A glutamate sits on a helix of this long-chain-fatty-acid--CoA ligase from a Desulfobacterales bacterium, its negative charge close to a patch of nonpolar side chains and to neighboring loops. The binder is a nanobody, numbered sequentially along its chain, as is the target.

Target sequence: MKNKKKRLTNTVINKKEARHLRALGHHLSPLAMLGREGAADSVLAAINDVLRKRELIKIKIQNNCPLERQEAATIVSSASGSAVVQVIGHMILLYRPNPDLPAEQRIRF

Starting nanobody: QVQLQESGGGLVQPGGSLRLSCAASGTSYLSLIMGWYRQAPGKERELVASIYRDTITVYAESVEGRFTISRDNVKNTLYLQMNSLKPEDTAMYYCRDKETDSWGQGTQVTVSS

A model of the two together, with the target as the first chain:
């Protein structure tokens, strides 16, 4: 599914960065869930809150979610201004840099 | 709980256009996440397009550039503009409210010379 975005900012990563992020994210536990209501505003707000504190997060698509995996990835990344690093199984790995974090908490490439 | 009614289907020649509409009945509003699906004979129902609010749209690759999903929140109506129609677009088209998991009864689109 192709995505048409109508946002002010996007996160863009190249192939080297994507590979590095996938390695960092391999063992992450999901910090947010997409359930029966899909990408409701409250769920998207929670994802934004987590992304303010962590540049790389994993979210889980629960079995009762009405969104298809790629559809969910597109909606969540567009609404949060994050890059989709990986969609695998029922997991979505998202990256959004935050220059306001202390340097030791920021992901370096 | 939300009852959806599709309209606008019909018979059209290849290259033609149709505009499908989906309206909610009663006092309910369409949810933030709405989608159009289609089912051709002998095939599984597939996502054609979805829209989050009126800003983020997602399309199947087979319809990208030819179909446009939109919504009118005042009229409480979802639309699918279908241009450059092909015989392989022939299917029953369904509107789905993706938060309430409500479906319409469908409207037939037939593309044939």
């Amino acid at each position: 599914m192709k995505n048409k975005k109508k946002r002010l900012t996007n996160t863009v990563i190249n192939k080297k960065e994507a590979r590095h992020l996938r390695a960092l994210g391999h063992h992450l536990s999901p910090l947010a869930m997409l359930g029966r209501e899909g990408a409701a505003d409250s769920v998207l707000a929670a994802i934004n809150d987590v992304l303010r504190k962590r540049e790389l997060i994993k979210i889980k698509i629960q079995n009762n979610c009405p969104l298809e995996r790629q559809e969910a990835a597109t909606i969540v990344s567009s609404a949060s201004g994050s890059a989709v690093v990986q969609v695998i199984g029922h997991m979505i790995l998202l990256y959004r840099p935050n220059p306001d974090l202390p340097a030791e908490q920021r992901i370096r490439f | 709980q939300v009852q959806l009614q599709e309209s606008g289907g019909g018979l059209v020649q290849p290259g033609g256009s149709l505009r499908l509409s989906c309206a909610a009945s009663g006092t309910s509003y369409l949810s933030l996440i709405m989608g159009w699906y289609r089912q051709a004979p002998g095939k599984e129902r597939e996502l054609v397009a979805s829209i989050y609010r009126d800003t983020i749209t997602v399309y199947a690759e087979s319809v990208e550039g030819r179909f446009t999903i939109s919504r009118d929140n005042v009229k409480n109506t979802l639309y699918l503009q279908m241009n450059s129609l092909k015989p392989e677009d022939t299917a029953m088209y369904y509107c789905r409210d993706k938060e309430t998991d409500s479906w319409g009864q469908g409207t037939q689109v037939t593309v044939s010379s």

All structures here are modelled, and every effect on binding is judged from a computed interface, with nothing measured.

At the start, the binder's S50 and K98 meet that glutamate, E71, while its CDR2 loop lies against the target's L44, I75, S78 and A79. Each mutant is built from and compared with the reference, the best design so far. Mutated positions always belong to the binder.

## Mutant 1: position 32

The mutation is L to N at position 32 in CDR1, where the leucine only grazes the target's D41. It is predicted to improve binding, and this mutant becomes the reference.

The asparagine also only grazes D41, and the binder's L47, V58 and Y59 lose contacts with the target's M1 and K2. A polar amide may suit an acidic neighbor better than leucine does, but no new contact explains the gain.

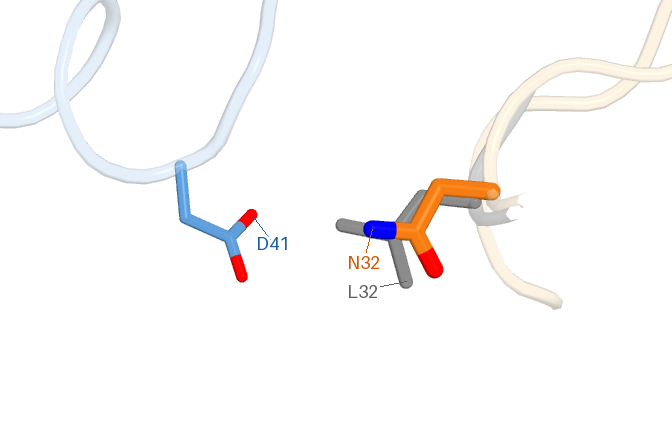
L to N at binder position 32 beside the target's D41, with the old side chain gray, the new one orange and target residues blue. Here and below, any dashes link polar atoms that lie close in one sampled model; the text follows the consensus of the predictions, so the two can differ.

## Mutant 2: positions 29 and 30

CDR1 receives Y to I at position 29 and L to F at position 30. Neither original residue touches the target consistently. Computed binding goes down sharply, and the reference stays.

The model no longer places the binder reliably. With no direct contact at stake, an altered loop shape is one possible cause.

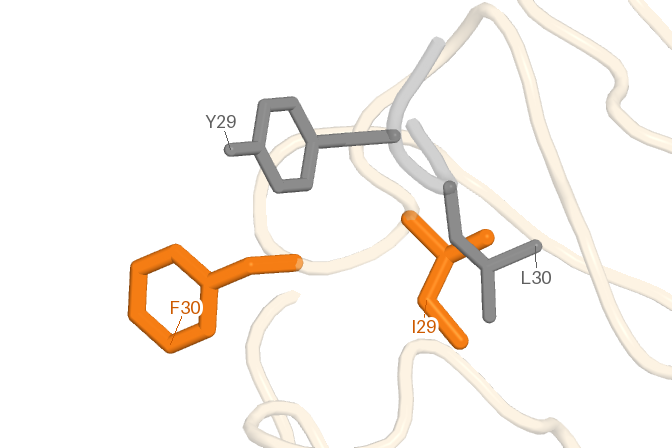
Y to I at position 29 and L to F at position 30, with no target residue close enough to draw.

## Mutant 3: positions 33, 52, 58 and 100

This mutant combines I to V at position 33, Y to L at position 52, V to A at position 58 and T to E at position 100. On the target, I33 rests against L67, Y52 hydrogen-bonds to D41 and covers L44 and I75, and V58 meets E71 and T74. The binder's T100 has no lasting contact.

The set is predicted to be strongly deleterious and is dropped. No dependable binding arrangement emerges. Shrinking several contact residues could loosen the fit, and the added glutamate may be unwelcome near an acidic site.

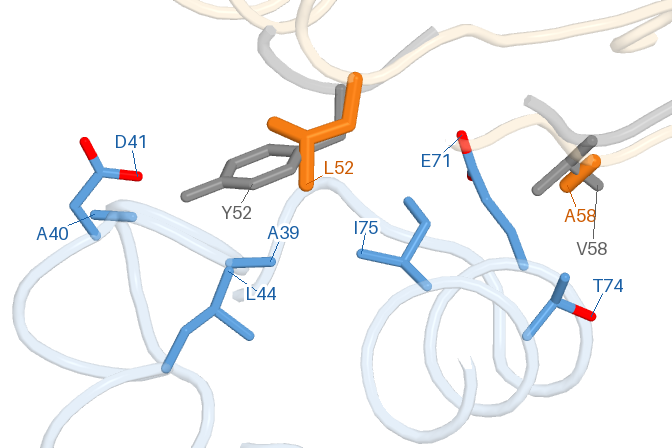
Y to L at position 52 and V to A at position 58, with the target's D41, L44, E71, T74 and I75.

## Mutant 4: positions 52, 54 and 99

The mutations are Y to F at position 52, D to S at position 54 and E to I at position 99. The tyrosine engages the target's D41, L44 and I75, while the two acidic residues make no regular contact. Predicted affinity increases, and all three are carried forward.

The binder shifts on the target. F52 loses the hydrogen bond but packs against the target's A39, L44 and I75, and I99 reaches its E37. S54 stays clear. Better nonpolar packing and less negative charge facing an acidic surface are both plausible, but cannot be separated.

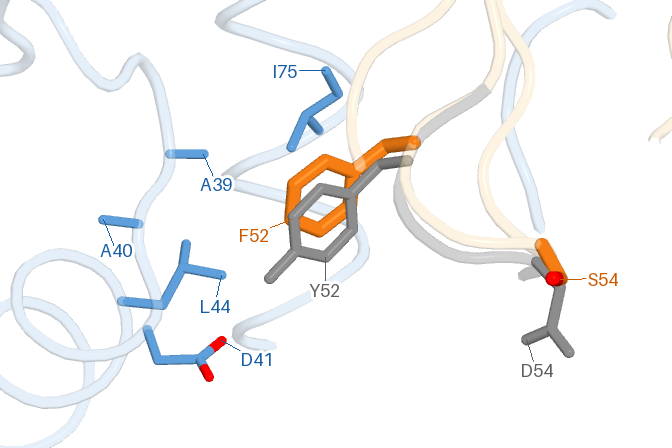
Y to F at position 52 and D to S at position 54, with the target's A39, D41, L44 and I75.

## Mutant 5: positions 53, 57, 59 and 98

Here R to K at position 53 joins T to G at position 57, Y to W at position 59 and K to N at position 98. The binder's R53 forms a salt bridge with the target's D41, T57 brushes its T74, and Y59 has no stable contact. K98 bridges to the target's E71, lies against P66 and hydrogen-bonds to that proline's backbone.

The combination is expected to reduce affinity greatly, so the reference holds. The binder's placement becomes uncertain. Losing K98 is a likely contributor, since asparagine has neither its reach nor its charge.

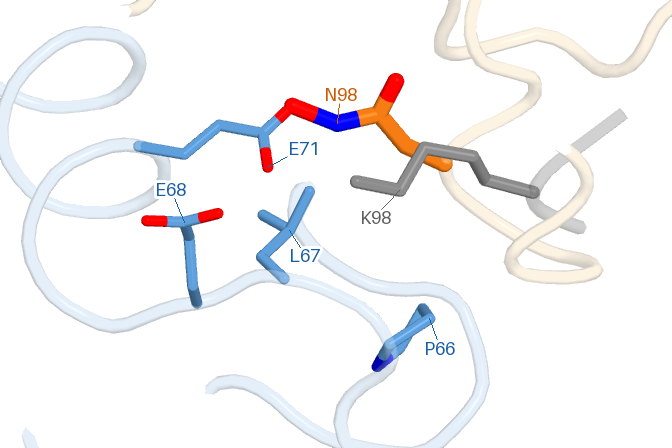
K to N at position 98, with the target's P66, L67, E68 and E71.

## Mutant 6: positions 32, 52 and 99

Three starting residues return: N to L at position 32, F to Y at position 52 and I to E at position 99. In the reference, N32 has no persistent contact, F52 covers the target's A39, L44 and I75, and I99 meets its E37. Computed binding falls steeply, and none is kept.

The model finds no convincing docking. A glutamate at 99 could repel the target's E37. Only S54 now differs from the start, so it seems unable to sustain the earlier gains alone.

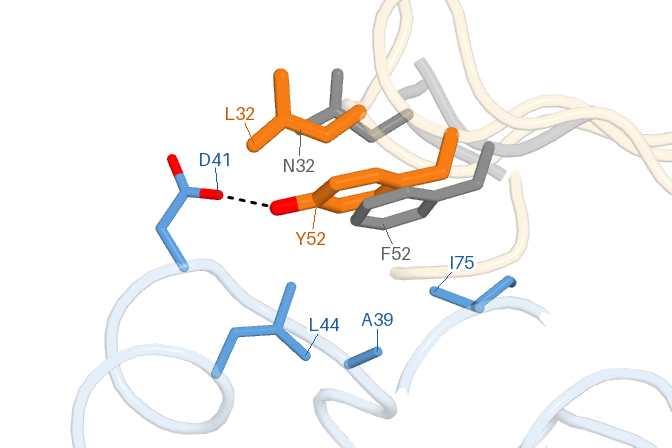
F to Y at position 52 and N to L at position 32, with the target's A39, D41, L44 and I75.

## Mutant 7: positions 56 and 99

I to Y at position 56 is paired with I to V at position 99. The binder's I56 nestles against the target's I75, S78 and A79, and I99 against its E37. The pair is predicted to impair binding severely and is discarded.

No reliable complex results. Tyrosine may be too bulky for the helical surface, and valine may reach E37 less well.

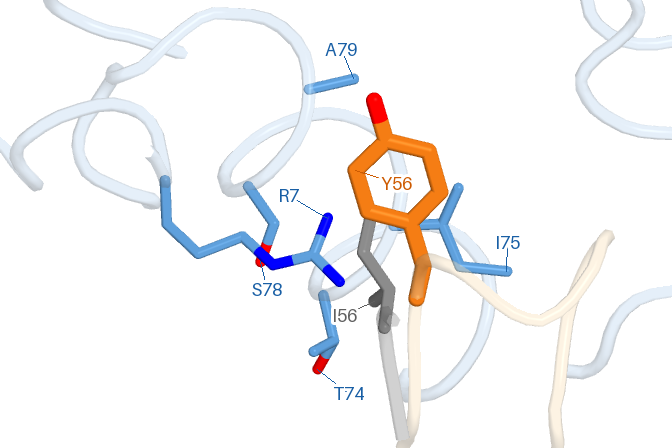
I to Y at position 56, with the target's T74, I75, S78 and A79.

## Mutant 8: positions 58 and 59

The mutations are V to I at position 58, which touches the target's E71 and T74, and Y to S at position 59, which has no consistent contact. Predicted affinity decreases, leaving the reference in place.

I58 keeps the same partners and S59 gains none, so the contacts offer no explanation. The larger side chain at 58 might crowd the helix, or the tyrosine might have supported CDR2.

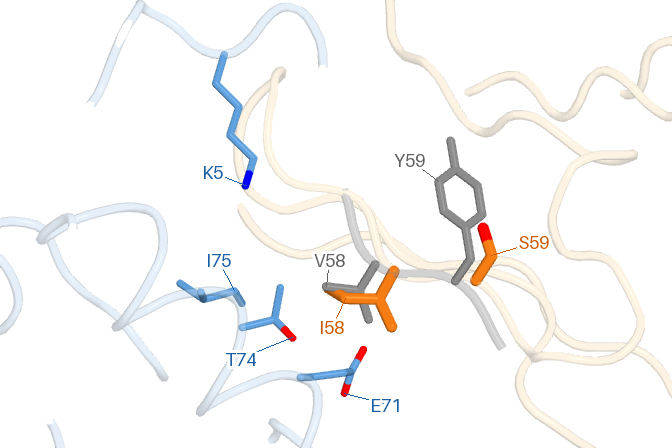
V to I at position 58 and Y to S at position 59, with the target's E71, T74 and I75.

## Mutant 9: positions 29, 52 and 55

This mutant carries Y to D at position 29, F to Y at position 52 and T to I at position 55. Of the old residues, only F52 holds contact, with the target's A39, L44 and I75. Computed binding goes down, and the mutations are set aside.

Y52 keeps that packing and adds hydrogen bonds to the target's D41 and the backbone of A39, while D29 and I55 remain out of contact. The new bonds may not repay the cost of taking a hydroxyl out of water, though the other mutations could be responsible.

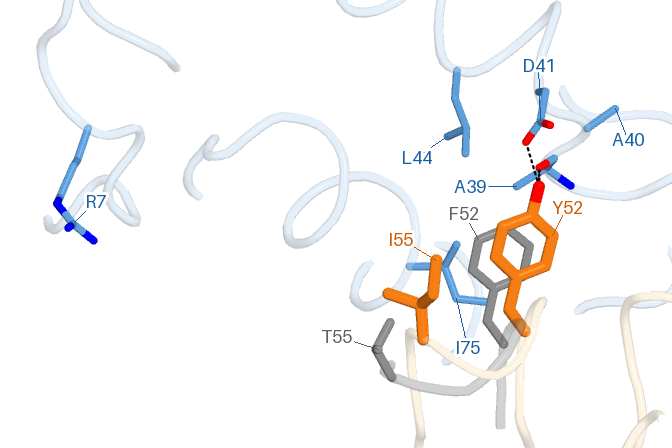
F to Y at position 52 and T to I at position 55, with the target's A39, D41, L44 and I75.

## Mutant 10: positions 34 and 53

M to V at position 34 accompanies R to K at position 53. The methionine makes no lasting contact, and the arginine pairs with the target's D41. Together they are predicted to be beneficial, giving a new reference.

K53 preserves the salt bridge and V34 stays off the target, leaving the gain unexplained by contacts. Lysine at 53 is evidently tolerated here, which casts more suspicion on the other mutations in mutant 5.

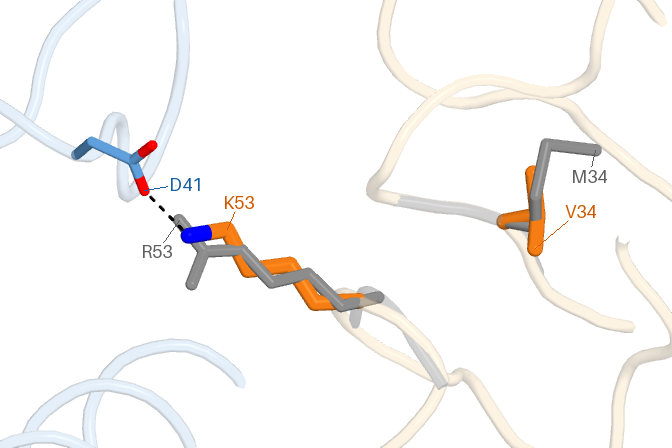
R to K at position 53 and M to V at position 34, with the target's D41.

## Mutant 11: positions 33, 52, 57 and 58

The mutations are I to L at position 33, F to L at position 52, T to A at position 57 and V to A at position 58. On the target, I33 touches L67, F52 spans A39, L44 and I75, T57 skims T74, and V58 meets E71 and T74. The set is expected to enhance affinity and enters the reference.

L33 now reaches the target's P66 as well as L67, and L52 retains only I75. Both alanines keep their predecessors' contacts. Smaller CDR2 side chains may let the binder settle closer. L52 and A58 also appeared in mutant 3, so their effect apparently depends on the surrounding sequence.

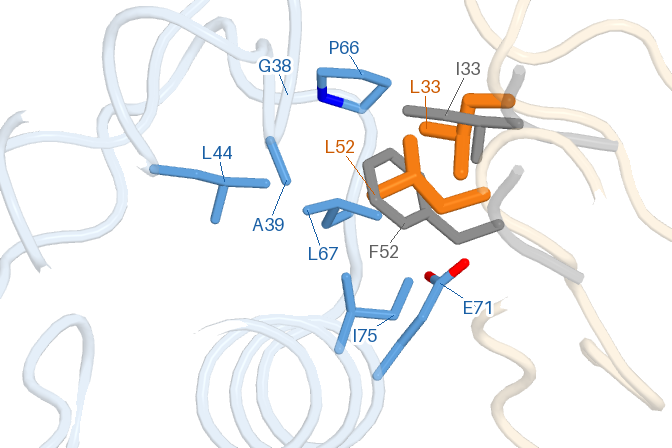
I to L at position 33 and F to L at position 52, with the target's A39, L44, P66, L67 and I75.

## Mutant 12: positions 33, 53 and 58

L to M at position 33 comes with K to D at position 53 and A to P at position 58. The outgoing residues contact, respectively, the target's P66 and L67, its D41, and its E71 and T74. Predicted affinity drops markedly, and the reference is unchanged.

The binder has no well-defined position. Aspartate would turn attraction to D41 into repulsion, and proline could distort the CDR2 backbone.

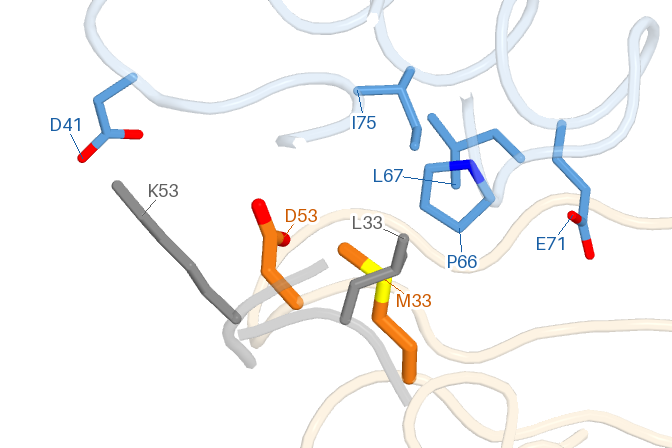
L to M at position 33 and K to D at position 53, with the target's D41, P66 and L67.

## Mutant 13: positions 33, 53 and 57

Next are L to Y at position 33, K to R at position 53 and A to N at position 57. The leucine sits against the target's P66 and L67, the lysine pairs with its D41, and the alanine grazes its T74. This combination is predicted to be highly deleterious and is not retained.

The docking is unresolved. Arginine served at 53 in earlier references, so crowding by Y33, or the change at 57, seems a likelier cause.

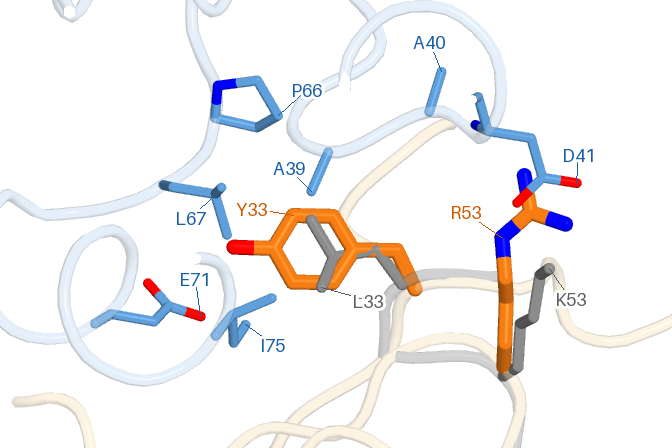
L to Y at position 33 and K to R at position 53, with the target's D41, P66 and L67.

## Mutant 14: positions 33, 50 and 99

This mutant has L to E at position 33, S to R at position 50 and I to V at position 99. L33 contacts the target's P66 and L67, S50 hydrogen-bonds to its E71, and I99 touches its E37. Computed binding goes far down, so the reference stands.

No trustworthy placement is found. Glutamate would bring charge against a nonpolar patch, and arginine, although complementary to E71, may not fit where serine does.

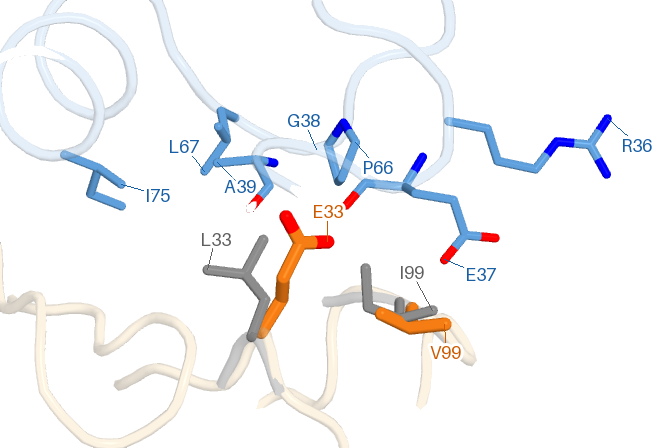
I to V at position 99 and L to E at position 33, with the target's E37, P66 and L67.

## Mutant 15: positions 28, 29 and 30

CDR1 takes S to G at position 28, Y to I at position 29 and L to F at position 30. None of the old residues contacts the target steadily. The trio is predicted to improve binding and becomes the reference.

The new residues also stay off the target, but the binder's N32 gains a hydrogen bond to the backbone of the target's A39, while K53 loses its salt bridge to D41. This suggests a rearranged loop. The different outcome from mutant 2 could reflect glycine's flexibility or the mutations adopted since.

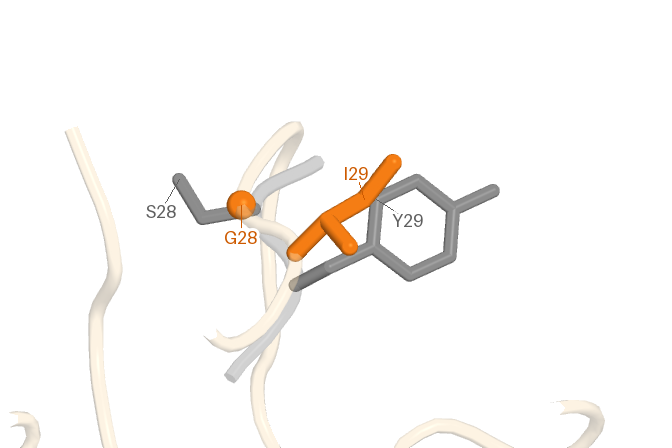
S to G at position 28 and Y to I at position 29, with no target residue near enough to show.

## Mutant 16: positions 52 and 56

L to Y at position 52 is combined with I to W at position 56. Both old residues lie against the target's I75, and I56 also meets its A79. The pair is expected to reduce affinity substantially and is left behind.

Y52 leaves I75 to pack against the target's A39 and hydrogen-bond to its backbone, and the binder's N32 loses its own bond there. W56 covers the target's I75, S78 and A79, and K53 regains its salt bridge. The large rings may push the binder out of its closer fit.

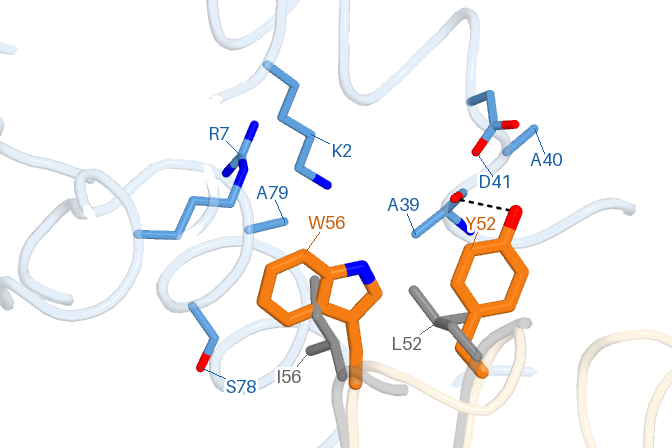
L to Y at position 52 and I to W at position 56, with the target's A39, D41, S78 and A79.

## Mutant 17: positions 50, 52 and 56

The mutations are S to I at position 50, L to P at position 52 and I to Y at position 56. The serine hydrogen-bonds to the target's E71, the leucine touches its I75, and the isoleucine its I75 and A79. Predicted affinity decreases sharply, and the reference is kept.

The model cannot settle on a complex. Isoleucine cannot supply the hydrogen bond, proline may bend CDR2, and tyrosine again adds bulk at 56.

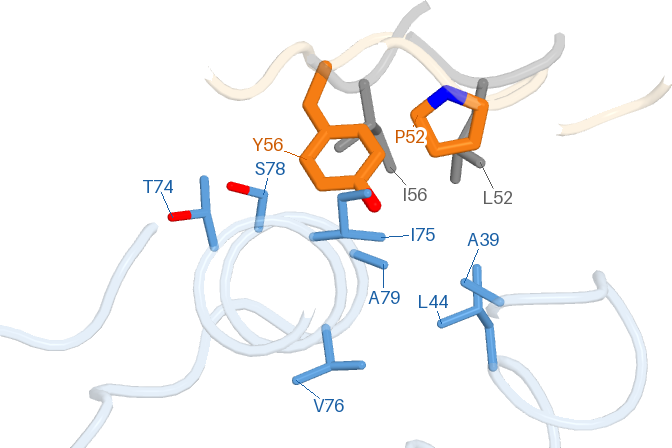
I to Y at position 56 and L to P at position 52, with the target's L44, I75, S78 and A79.

## The resulting design

The best design is mutant 15, which incorporates mutants 1, 4, 10 and 11. Its interface is modelled with confidence, and its predicted binding is far better than at the start.

Final nanobody: QVQLQESGGGLVQPGGSLRLSCAASGTGIFSNLVGWYRQAPGKERELVASILKSTIAAYAESVEGRFTISRDNVKNTLYLQMNSLKPEDTAMYYCRDKITDSWGQGTQVTVSS

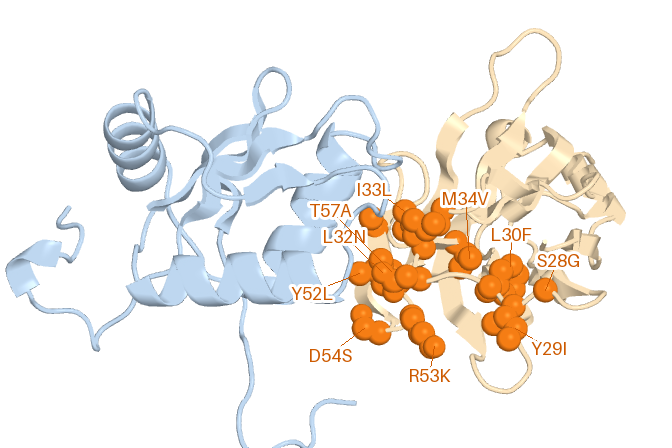
The whole final complex, with the target pale blue, the binder pale orange and side chains that differ from the start as orange spheres.

## What the predictions favor

The predictions favor a binder that meets the target's E71 with a small hydrogen-bond donor at position 50 and a lysine at 98, which also holds the backbone of the target's P66. Compact nonpolar side chains fill in around these: L33 on the target's P66 and L67, L52 on I75, I56 on I75 and A79, and A58 on E71 and T74. At the edges, the binder's N32 bonds to the backbone of the target's A39, I99 lies against its E37, and framework L47 against its E68 and E71. A salt bridge to the target's D41 appears dispensable.

The predictions disfavor aromatic bulk at binder positions 33 and 56, a return to tyrosine at 52, acidic residues at 33, 53 and 99, valine at 99, proline in CDR2, and replacing S50 or K98. These warnings all come from combined mutations, so none is isolated. Extra hydrogen bonds do not guarantee better computed binding, and CDR1 residues away from the target can still affect it.